# Nanobody design against a CPCC family cysteine-rich protein

The site on this CPCC family cysteine-rich protein from Bacillales mixes nonpolar side chains with acids and lysines, so a binder has to cover greasy surface without stranding nearby charges away from water.

Target sequence: MQRTQCPCCKCLTLEERGNDDICIVCDWEDDGQDDSYADKVYGGPNGEYSLSQARENFKAHGTMYNKLEYKPSAKEEEIKSLLINTYKKLDFDKYI

Starting nanobody (VHH): EVQLVESGGGVVQPGGSLRLSCAASGSISFIYRPYWYRQAAGIERELIATINASGIARYVDSVKGRFTISRDNSENTMYLQMNSLRAEDTGLYYCAADIVVNNIVNLYWGQGTLVTVSS

Here is the predicted structure of the unmutated complex.
């Protein structure tokens, strides 16, 4: 199966774009937003976060949420790193 | 081998409550993200609730305010509290989870538990 990139974290976590899937890495729910409307807050399943805000939060601490909402344990941080490495790139060996 | 086993399904009248449980067994390092799905007859299985490792829950609109997902990481168990049940909530309820085993994350599924809401 070929995966596509989450628009927030760029990890290959989605089966297809715009299918309301929740990214396992950054928690962004893919409602079909992309760069063209990244600064807008739509108020749907992603709440008060625009795609641009989610991207900045991911860069800073590994999820779409701000630090007040996101309080991971050390174990959760370890697993987040594992997931980022797992979904960072396509690997033909994984297909086999 | 990892297994997910649901329990708590049954027959209940409209307005009633049920609490579903999902117990994970096997050589599990960590349950990363549990899910509850349901499937009514003739309809695709739908995601109704999930909760991330930090405790942030998401729900489909049709169950918001009525259903609550929770988890107990020390017992490798997750729950779905279902209140104010309606006839349209009838269906098979499945738990699923992204589970870490030996530094590999895979999605695992239970076999489902039947919930019937009828007068």
């Amino acid at each position: 199966m070929q995966r596509t990139q989450c628009p927030c974290c760029k990890c290959l976590t989605l089966e297809e774009r715009g299918n309301d899937d929740i990214c396992i890495v950054c928690d962004w729910e893919d409602d079909g937003q992309d760069d063209s409307y990244a600064d807008k807050v739509y108020g749907g399943p992603n709440g008060e976060y625009s795609l641009s805000q989610a991207r900045e939060n991911f860069k800073a601490h590994g999820t779409m949420y701000n630090k007040l909402e996101y309080k991971p344990s050390a174990k959760e941080e370890e697993i987040k790193s594992l997931l980022i490495n797992t979904y960072k790139k396509l690997d033909f060996d994984k297909y086999i | 081998e990892v297994q997910l086993v649901e329990s708590g399904g049954g027959v209940v009248q409209p307005g009633g409550s049920l609490r579903l449980s999902c117990a994970a067994s096997g050589s599990i390092s960590f349950i990363y993200r549990p899910y509850w799905y349901r499937q009514a007859a003739g309809i695709e299985r739908e995601l109704i609730a999930t909760i991330n490792a930090s405790g942030i829950a998401r729900y489909v609109d049709s169950v918001k305010g009525r259903f609550t997902i929770s988890r107990d990481n020390s017992e490798n168990t997750m729950y779905l509290q279902m209140n104010s049940l309606r006839a349209e909530d009838t269906g098979l309820y499945y738990c699923a989870a992204d589970i870490v085993v030996n530094n590999i994350v895979n999605l695992y599924w239970g076999q489902g538990t039947l919930v019937t809401v009828s007068s």

On the target, a helix places Ile79, Leu82 and Leu83 beside Lys75, Glu76, Glu78 and Lys80, while strands and loops supply Ile22, Ile24, Asp27, Glu29, Tyr65 and Tyr70. Numbering runs sequentially along each chain and follows no antibody scheme. All structures and binding effects here are computed, not measured. Each candidate changes the binder and is compared with the baseline, the best design so far.

1. R33H gives a predicted loss. In the baseline, the binder's CDR1 residue Arg33 forms a salt bridge with target Asp27, hydrogen-bonds to the Cys23 backbone and rests against Ile24. The candidate cannot be placed reliably, but histidine, shorter and mostly neutral, is probably unable to stand in for arginine.

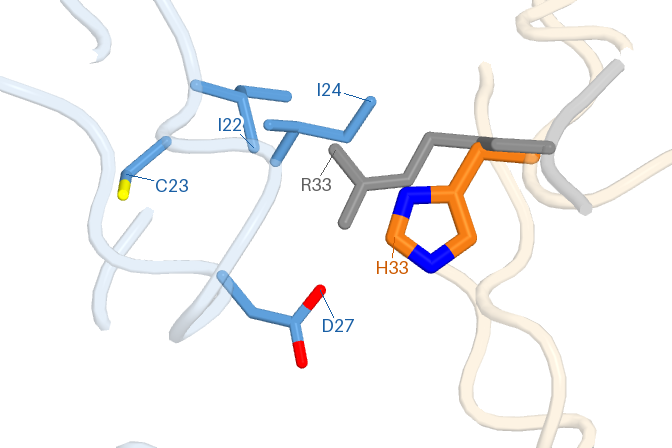
R33H beside target Cys23, Ile24 and Asp27, with the old side chain in gray, the new one in orange and target residues in blue. Here and below, any dashes link polar atoms that lie close in one sampled model; a bond that most other predictions lack is treated as absent in the text.

2. V100Y is expected to enhance affinity. Valine at this CDR3 position reaches only target Ile79, whereas tyrosine lies across Lys75, Ile79 and Leu82 and hydrogen-bonds to Glu78. A broad ring with a polar tip seems to suit this partly nonpolar, partly charged helix. The change joins the baseline.

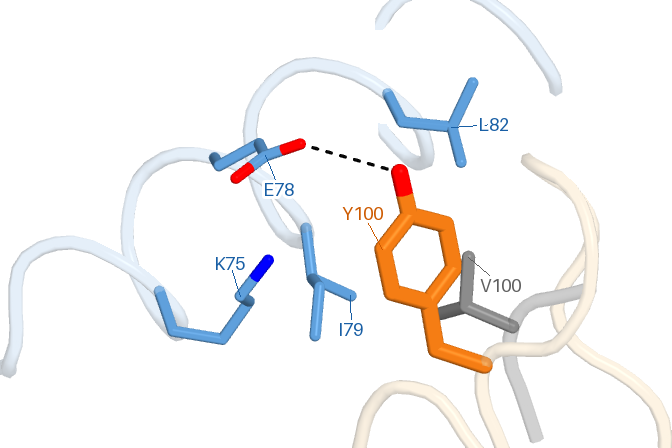
V100Y with target Lys75, Glu78, Ile79 and Leu82.

3. S54D comes out far behind in the prediction. The CDR2 residue stays against target Tyr70 but trades a hydrogen bond to Glu76 for one to Thr63. Its new carboxylate also sits close to target Asp27, so repulsion is a likely cost.

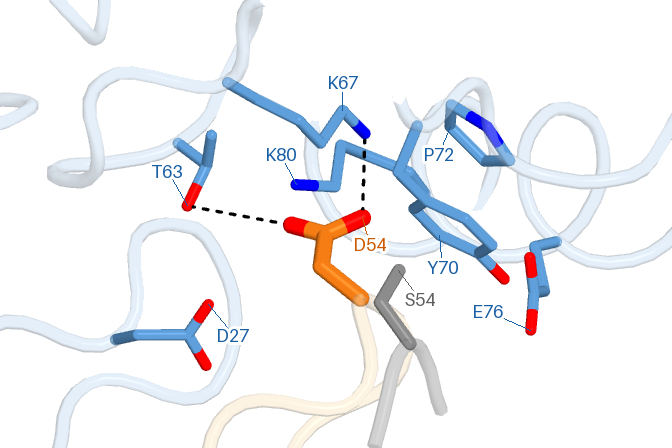
S54D among target Asp27, Thr63, Tyr70 and Glu76.

4. A53Y is predicted to diminish binding. The CDR2 alanine touches target Glu76, and tyrosine extends that contact to Ile79. However, binder Tyr100 shifts toward target Leu83 and leaves Lys75, Glu78 and Ile79, suggesting that the interface must rearrange to admit the ring.

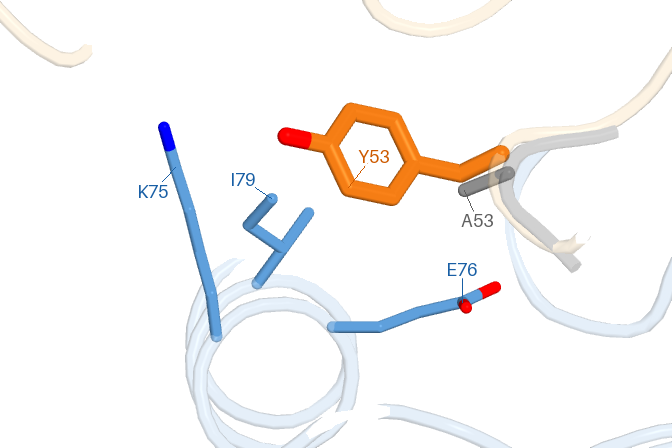
A53Y next to target Lys75, Glu76 and Ile79.

5. F30Y+Y100V is expected to reduce affinity. In CDR1, Tyr30 keeps phenylalanine's contacts with target Lys75 and Ile79 and adds a hydrogen bond to Glu76. Binder Val100 again reaches only Ile79, and binder Tyr32 loses a hydrogen bond to target Lys80. Undoing candidate 2 could account for the result, leaving the effect of F30Y unknown.

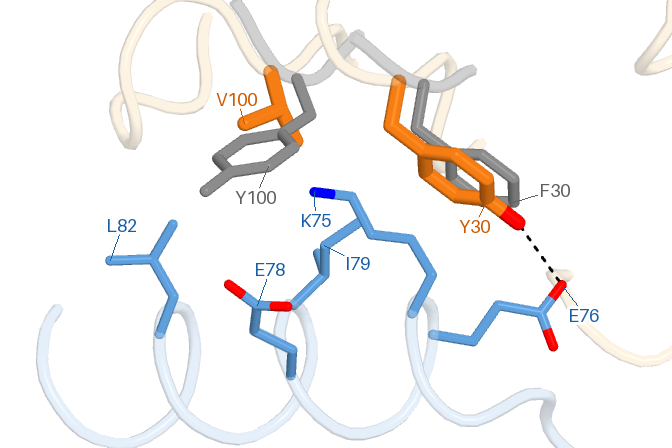
F30Y+Y100V along target Lys75, Glu76, Glu78, Ile79 and Leu82.

6. R58M brings a large predicted loss. Arg58 in CDR2 pairs with target Glu29 and hydrogen-bonds to Tyr65 and the backbones of Asp27 and Pro45. Methionine retains only the nonpolar contact with target Ile22, which suggests that a long side chain is not enough without charge and hydrogen-bond donors.

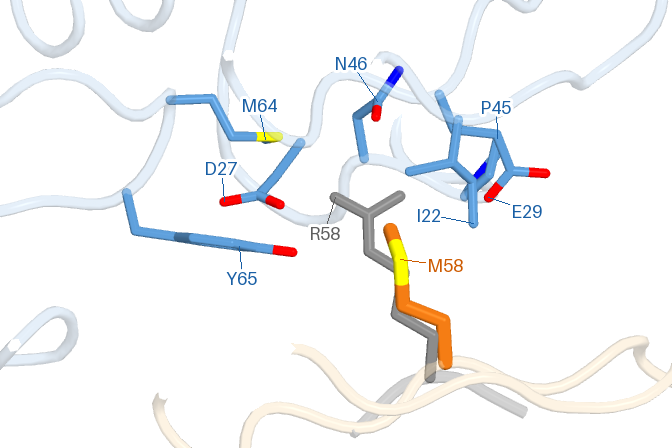
R58M with target Ile22, Asp27, Glu29, Pro45 and Tyr65.

7. F30S+T50W+R58N is predicted to diminish binding sharply. The changes remove the binder's ring from target Lys75 and Ile79, add bulk where Thr50 only grazes target Ile22, and take away the charged partner of target Glu29. No dependable complex emerges, and any of them could be responsible.

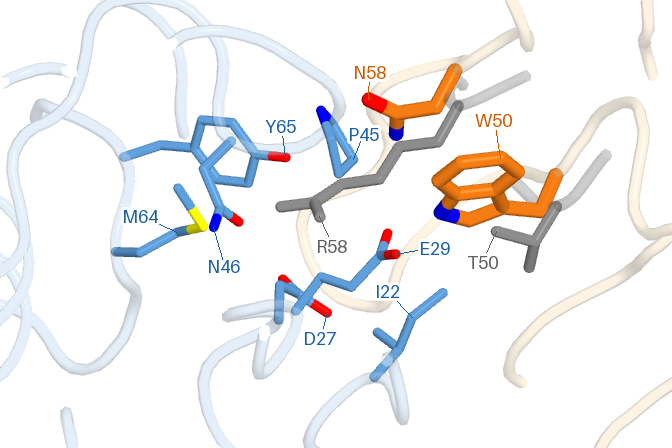
R58N and T50W near target Ile22, Asp27, Glu29 and Tyr65.

8. I56P+D98H comes out ahead in the prediction. Pro56 in CDR2 keeps isoleucine's contact with target Tyr65 and adds Tyr70, while His98 in CDR3 meets target Ile24 as aspartate does. Binder Asn52 replaces Ser54 against Tyr70, and the binder's Ala53 backbone gains a hydrogen bond to target Glu76. Proline often sits well on aromatic rings, and histidine may be easier than an acid to bury beside isoleucine. Their effects cannot be separated, and both are carried forward.

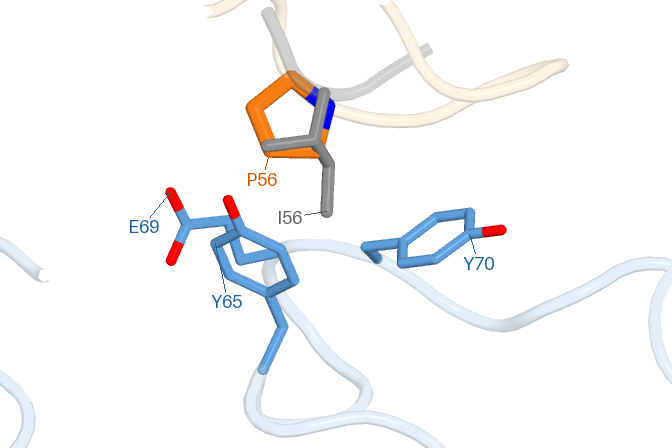
I56P beside target Tyr65, Glu69 and Tyr70.

9. For F30L+Y100F+V105L, the predicted loss is large. Binder Leu30 holds target Ile79 but gives up Lys75 and Glu76. Binder Phe100 lacks the hydroxyl that bonds to target Glu78 and also leaves Lys75, while CDR3 position 105 moves from target Leu83 to Ile24. Together the changes thin the coverage of the helix, a plausible cause.

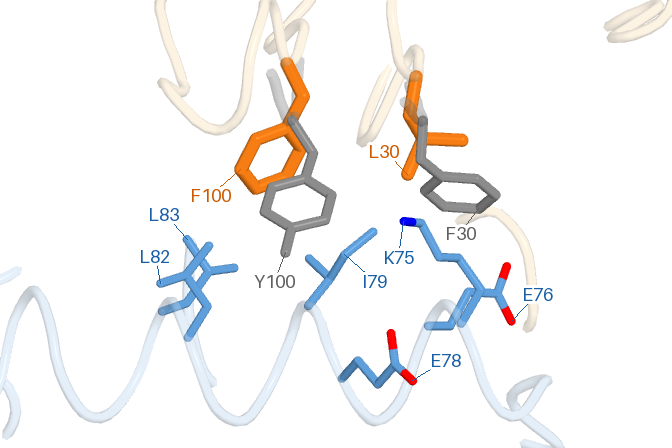
Y100F and F30L with target Lys75, Glu76, Glu78, Ile79 and Leu82.

10. F30W+R58E+H98I is expected to reduce affinity greatly. Its placement is too uncertain to assign new contacts. Glutamate at binder position 58 would face target Glu29 and Asp27, probably turning attraction into repulsion, though the larger ring at position 30 and the replacement of binder His98 may also contribute.

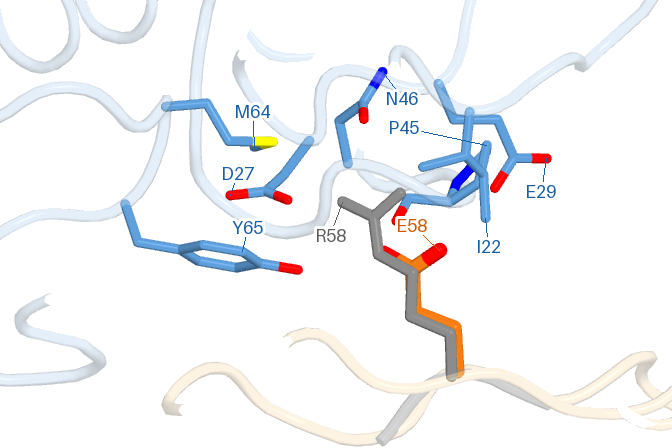
R58E, laid onto the baseline's pose, near target Asp27, Glu29 and Tyr65.

11. S29Y+G55D+N103G falls far behind in the prediction. In CDR1, Tyr29 reaches target Lys75 and Glu78, where serine has no lasting contact. Asp55 in CDR2 brushes target Glu69 instead of Tyr70, and Gly103 in CDR3 drops a faint contact with target Leu82. Elsewhere, binder Tyr32 leaves target Lys80, and binder Arg33 loses its bond to the target's Cys23 backbone. These mixed shifts do not clearly explain so large an effect.

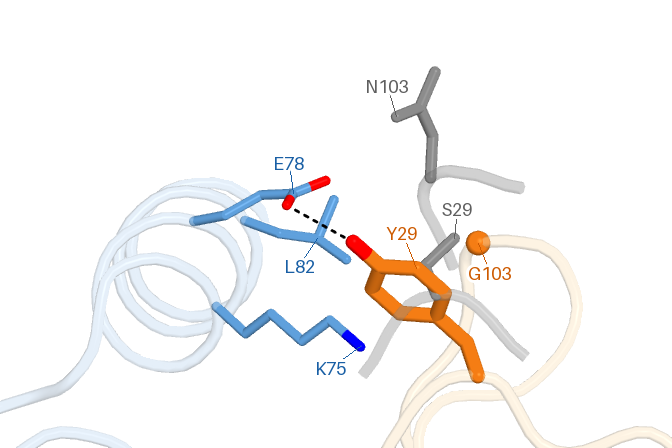
S29Y and N103G with target Lys75, Glu78 and Leu82.

12. S29Y+S54G+R58K yields a predicted gain. Binder Tyr29 makes no lasting contact here. Where Ser54 only skims the target, Gly54 hydrogen-bonds through its backbone to target Glu76 and the Lys71 backbone. Binder Lys58 preserves the salt bridge with target Glu29 and exchanges arginine's bonds to Asp27, Asn46 and Tyr65 for one to the Pro45 backbone. Binder Arg33 also engages target Ile22, although binder Tyr32 loses its hydrogen bonds. All three changes enter the baseline.

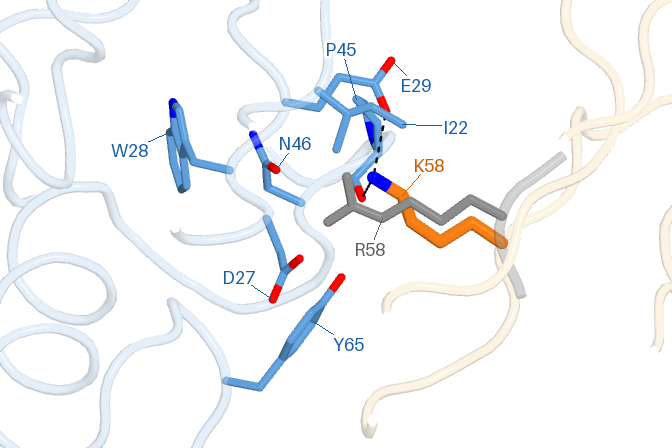
R58K among target Asp27, Glu29, Pro45, Asn46 and Tyr65.

13. G54S results in a predicted loss. Restoring serine replaces the backbone bonds to target Lys71 and Glu76 with glancing contacts, and binder Arg33 loses its bonds to the target's Ile22 and Cys23 backbones. This isolates position 54 from the preceding set. Glycine appears to help, perhaps by letting CDR2 bend closer to the target.

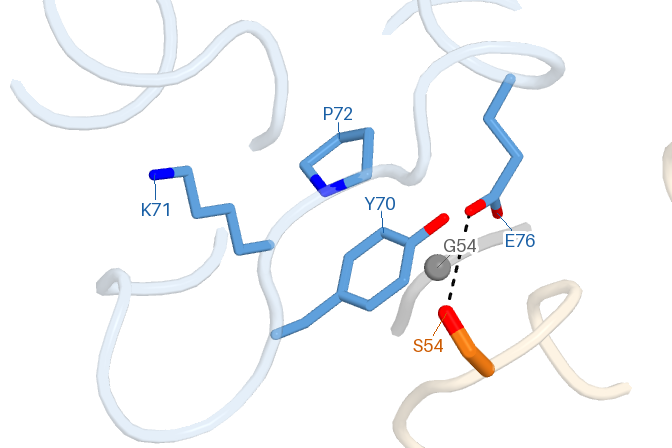
G54S beside target Tyr70, Lys71, Pro72 and Glu76.

14. A53Y, now on the newer baseline, is predicted to diminish binding substantially. Tyrosine contacts only target Glu76, as alanine does, while binder Arg33 comes away from target Ile22 and Ile24. As in candidate 4, bulk here seems to disturb contacts elsewhere.

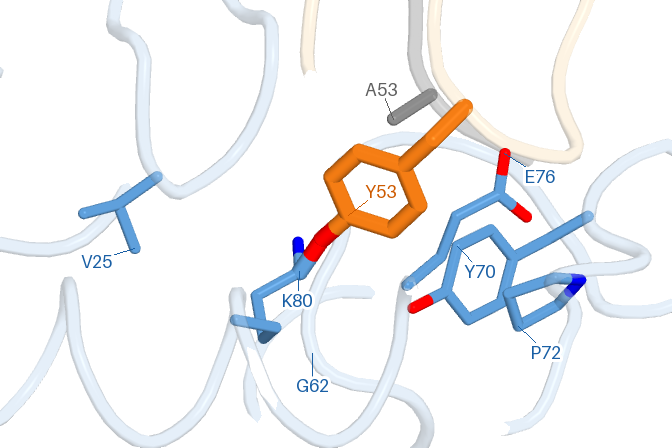
A53Y with target Tyr70, Pro72, Glu76 and Lys80.

15. Y32W+G55E shows a large predicted loss. In CDR1, Trp32 keeps tyrosine's contacts with target Ile24, Ile79 and Leu83, adding Lys80 and a bond to the Ile24 backbone. Binder Glu55, replacing a glycine that hardly meets the target, forms a salt bridge with Lys80 but presses against target Asp27. Binder Arg33 also leaves target Ile22. Repulsion between the acids may outweigh the new contacts, though neither change is tested alone.

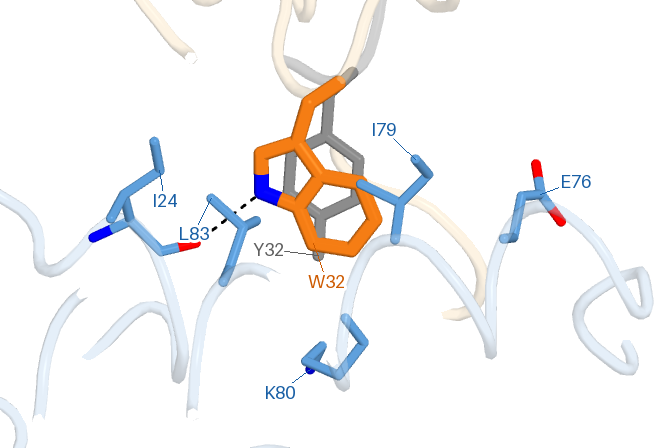
Y32W among target Ile24, Ile79, Lys80 and Leu83.

16. T50Y+A53K comes out far behind in the prediction, with no trustworthy binding geometry. Both changes enlarge small CDR2 residues, Thr50 near target Ile22 and Ala53 against target Glu76. Lysine could in principle pair with that acid, but crowding at either position would fit the earlier candidates.

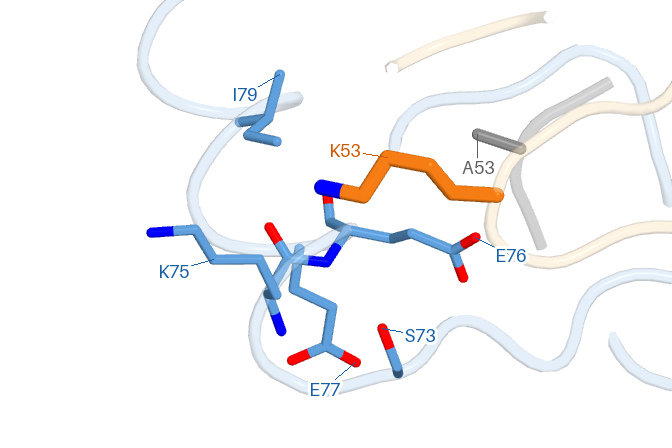
A53K, laid onto the baseline's pose, near target Lys75, Glu76 and Glu77.

The best design is candidate 12, which carries S29Y+S54G+I56P+R58K+D98H+V100Y. It comes out far ahead of the start in the prediction, and its interface is modelled with confidence.

Final sequence: EVQLVESGGGVVQPGGSLRLSCAASGSIYFIYRPYWYRQAAGIERELIATINAGGPAKYVDSVKGRFTISRDNSENTMYLQMNSLRAEDTGLYYCAAHIYVNNIVNLYWGQGTLVTVSS

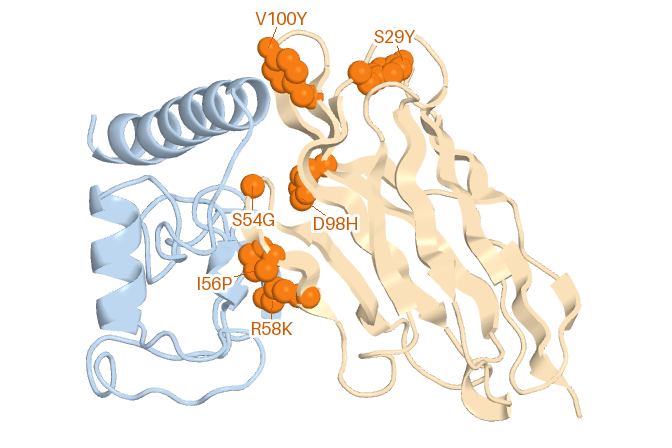
The final complex, with the target in pale blue, the binder in pale orange and side chains that differ from the start as orange spheres.

The predictions favor positive, hydrogen-bonding side chains opposite the target's acidic strand residues: binder Arg33 for Asp27, and lysine or arginine at binder position 58 for Glu29. In the final model, the binder's framework Arg71 also pairs with target Glu76.

Along the target helix, they favor broad coverage by binder Phe30, Tyr32 and Tyr100, with Val105 against target Leu83. Tyr100 has the most direct support, although its hydrogen bond to target Glu78 is absent from the final model. In CDR2 they favor compact residues, with alanine at 53 and glycine at 54 for close backbone contact. Binder Pro56 on target Tyr65 and binder His98 on target Ile24 are supported as a pair, while binder Tyr29 has no demonstrated role.

The predictions argue against removing the binder's positive charge at 33 or 58, adding bulk at 53, or placing an acid at 54. Acids at 55 and large rings at 50 also look unfavorable, though only on the evidence of combined changes.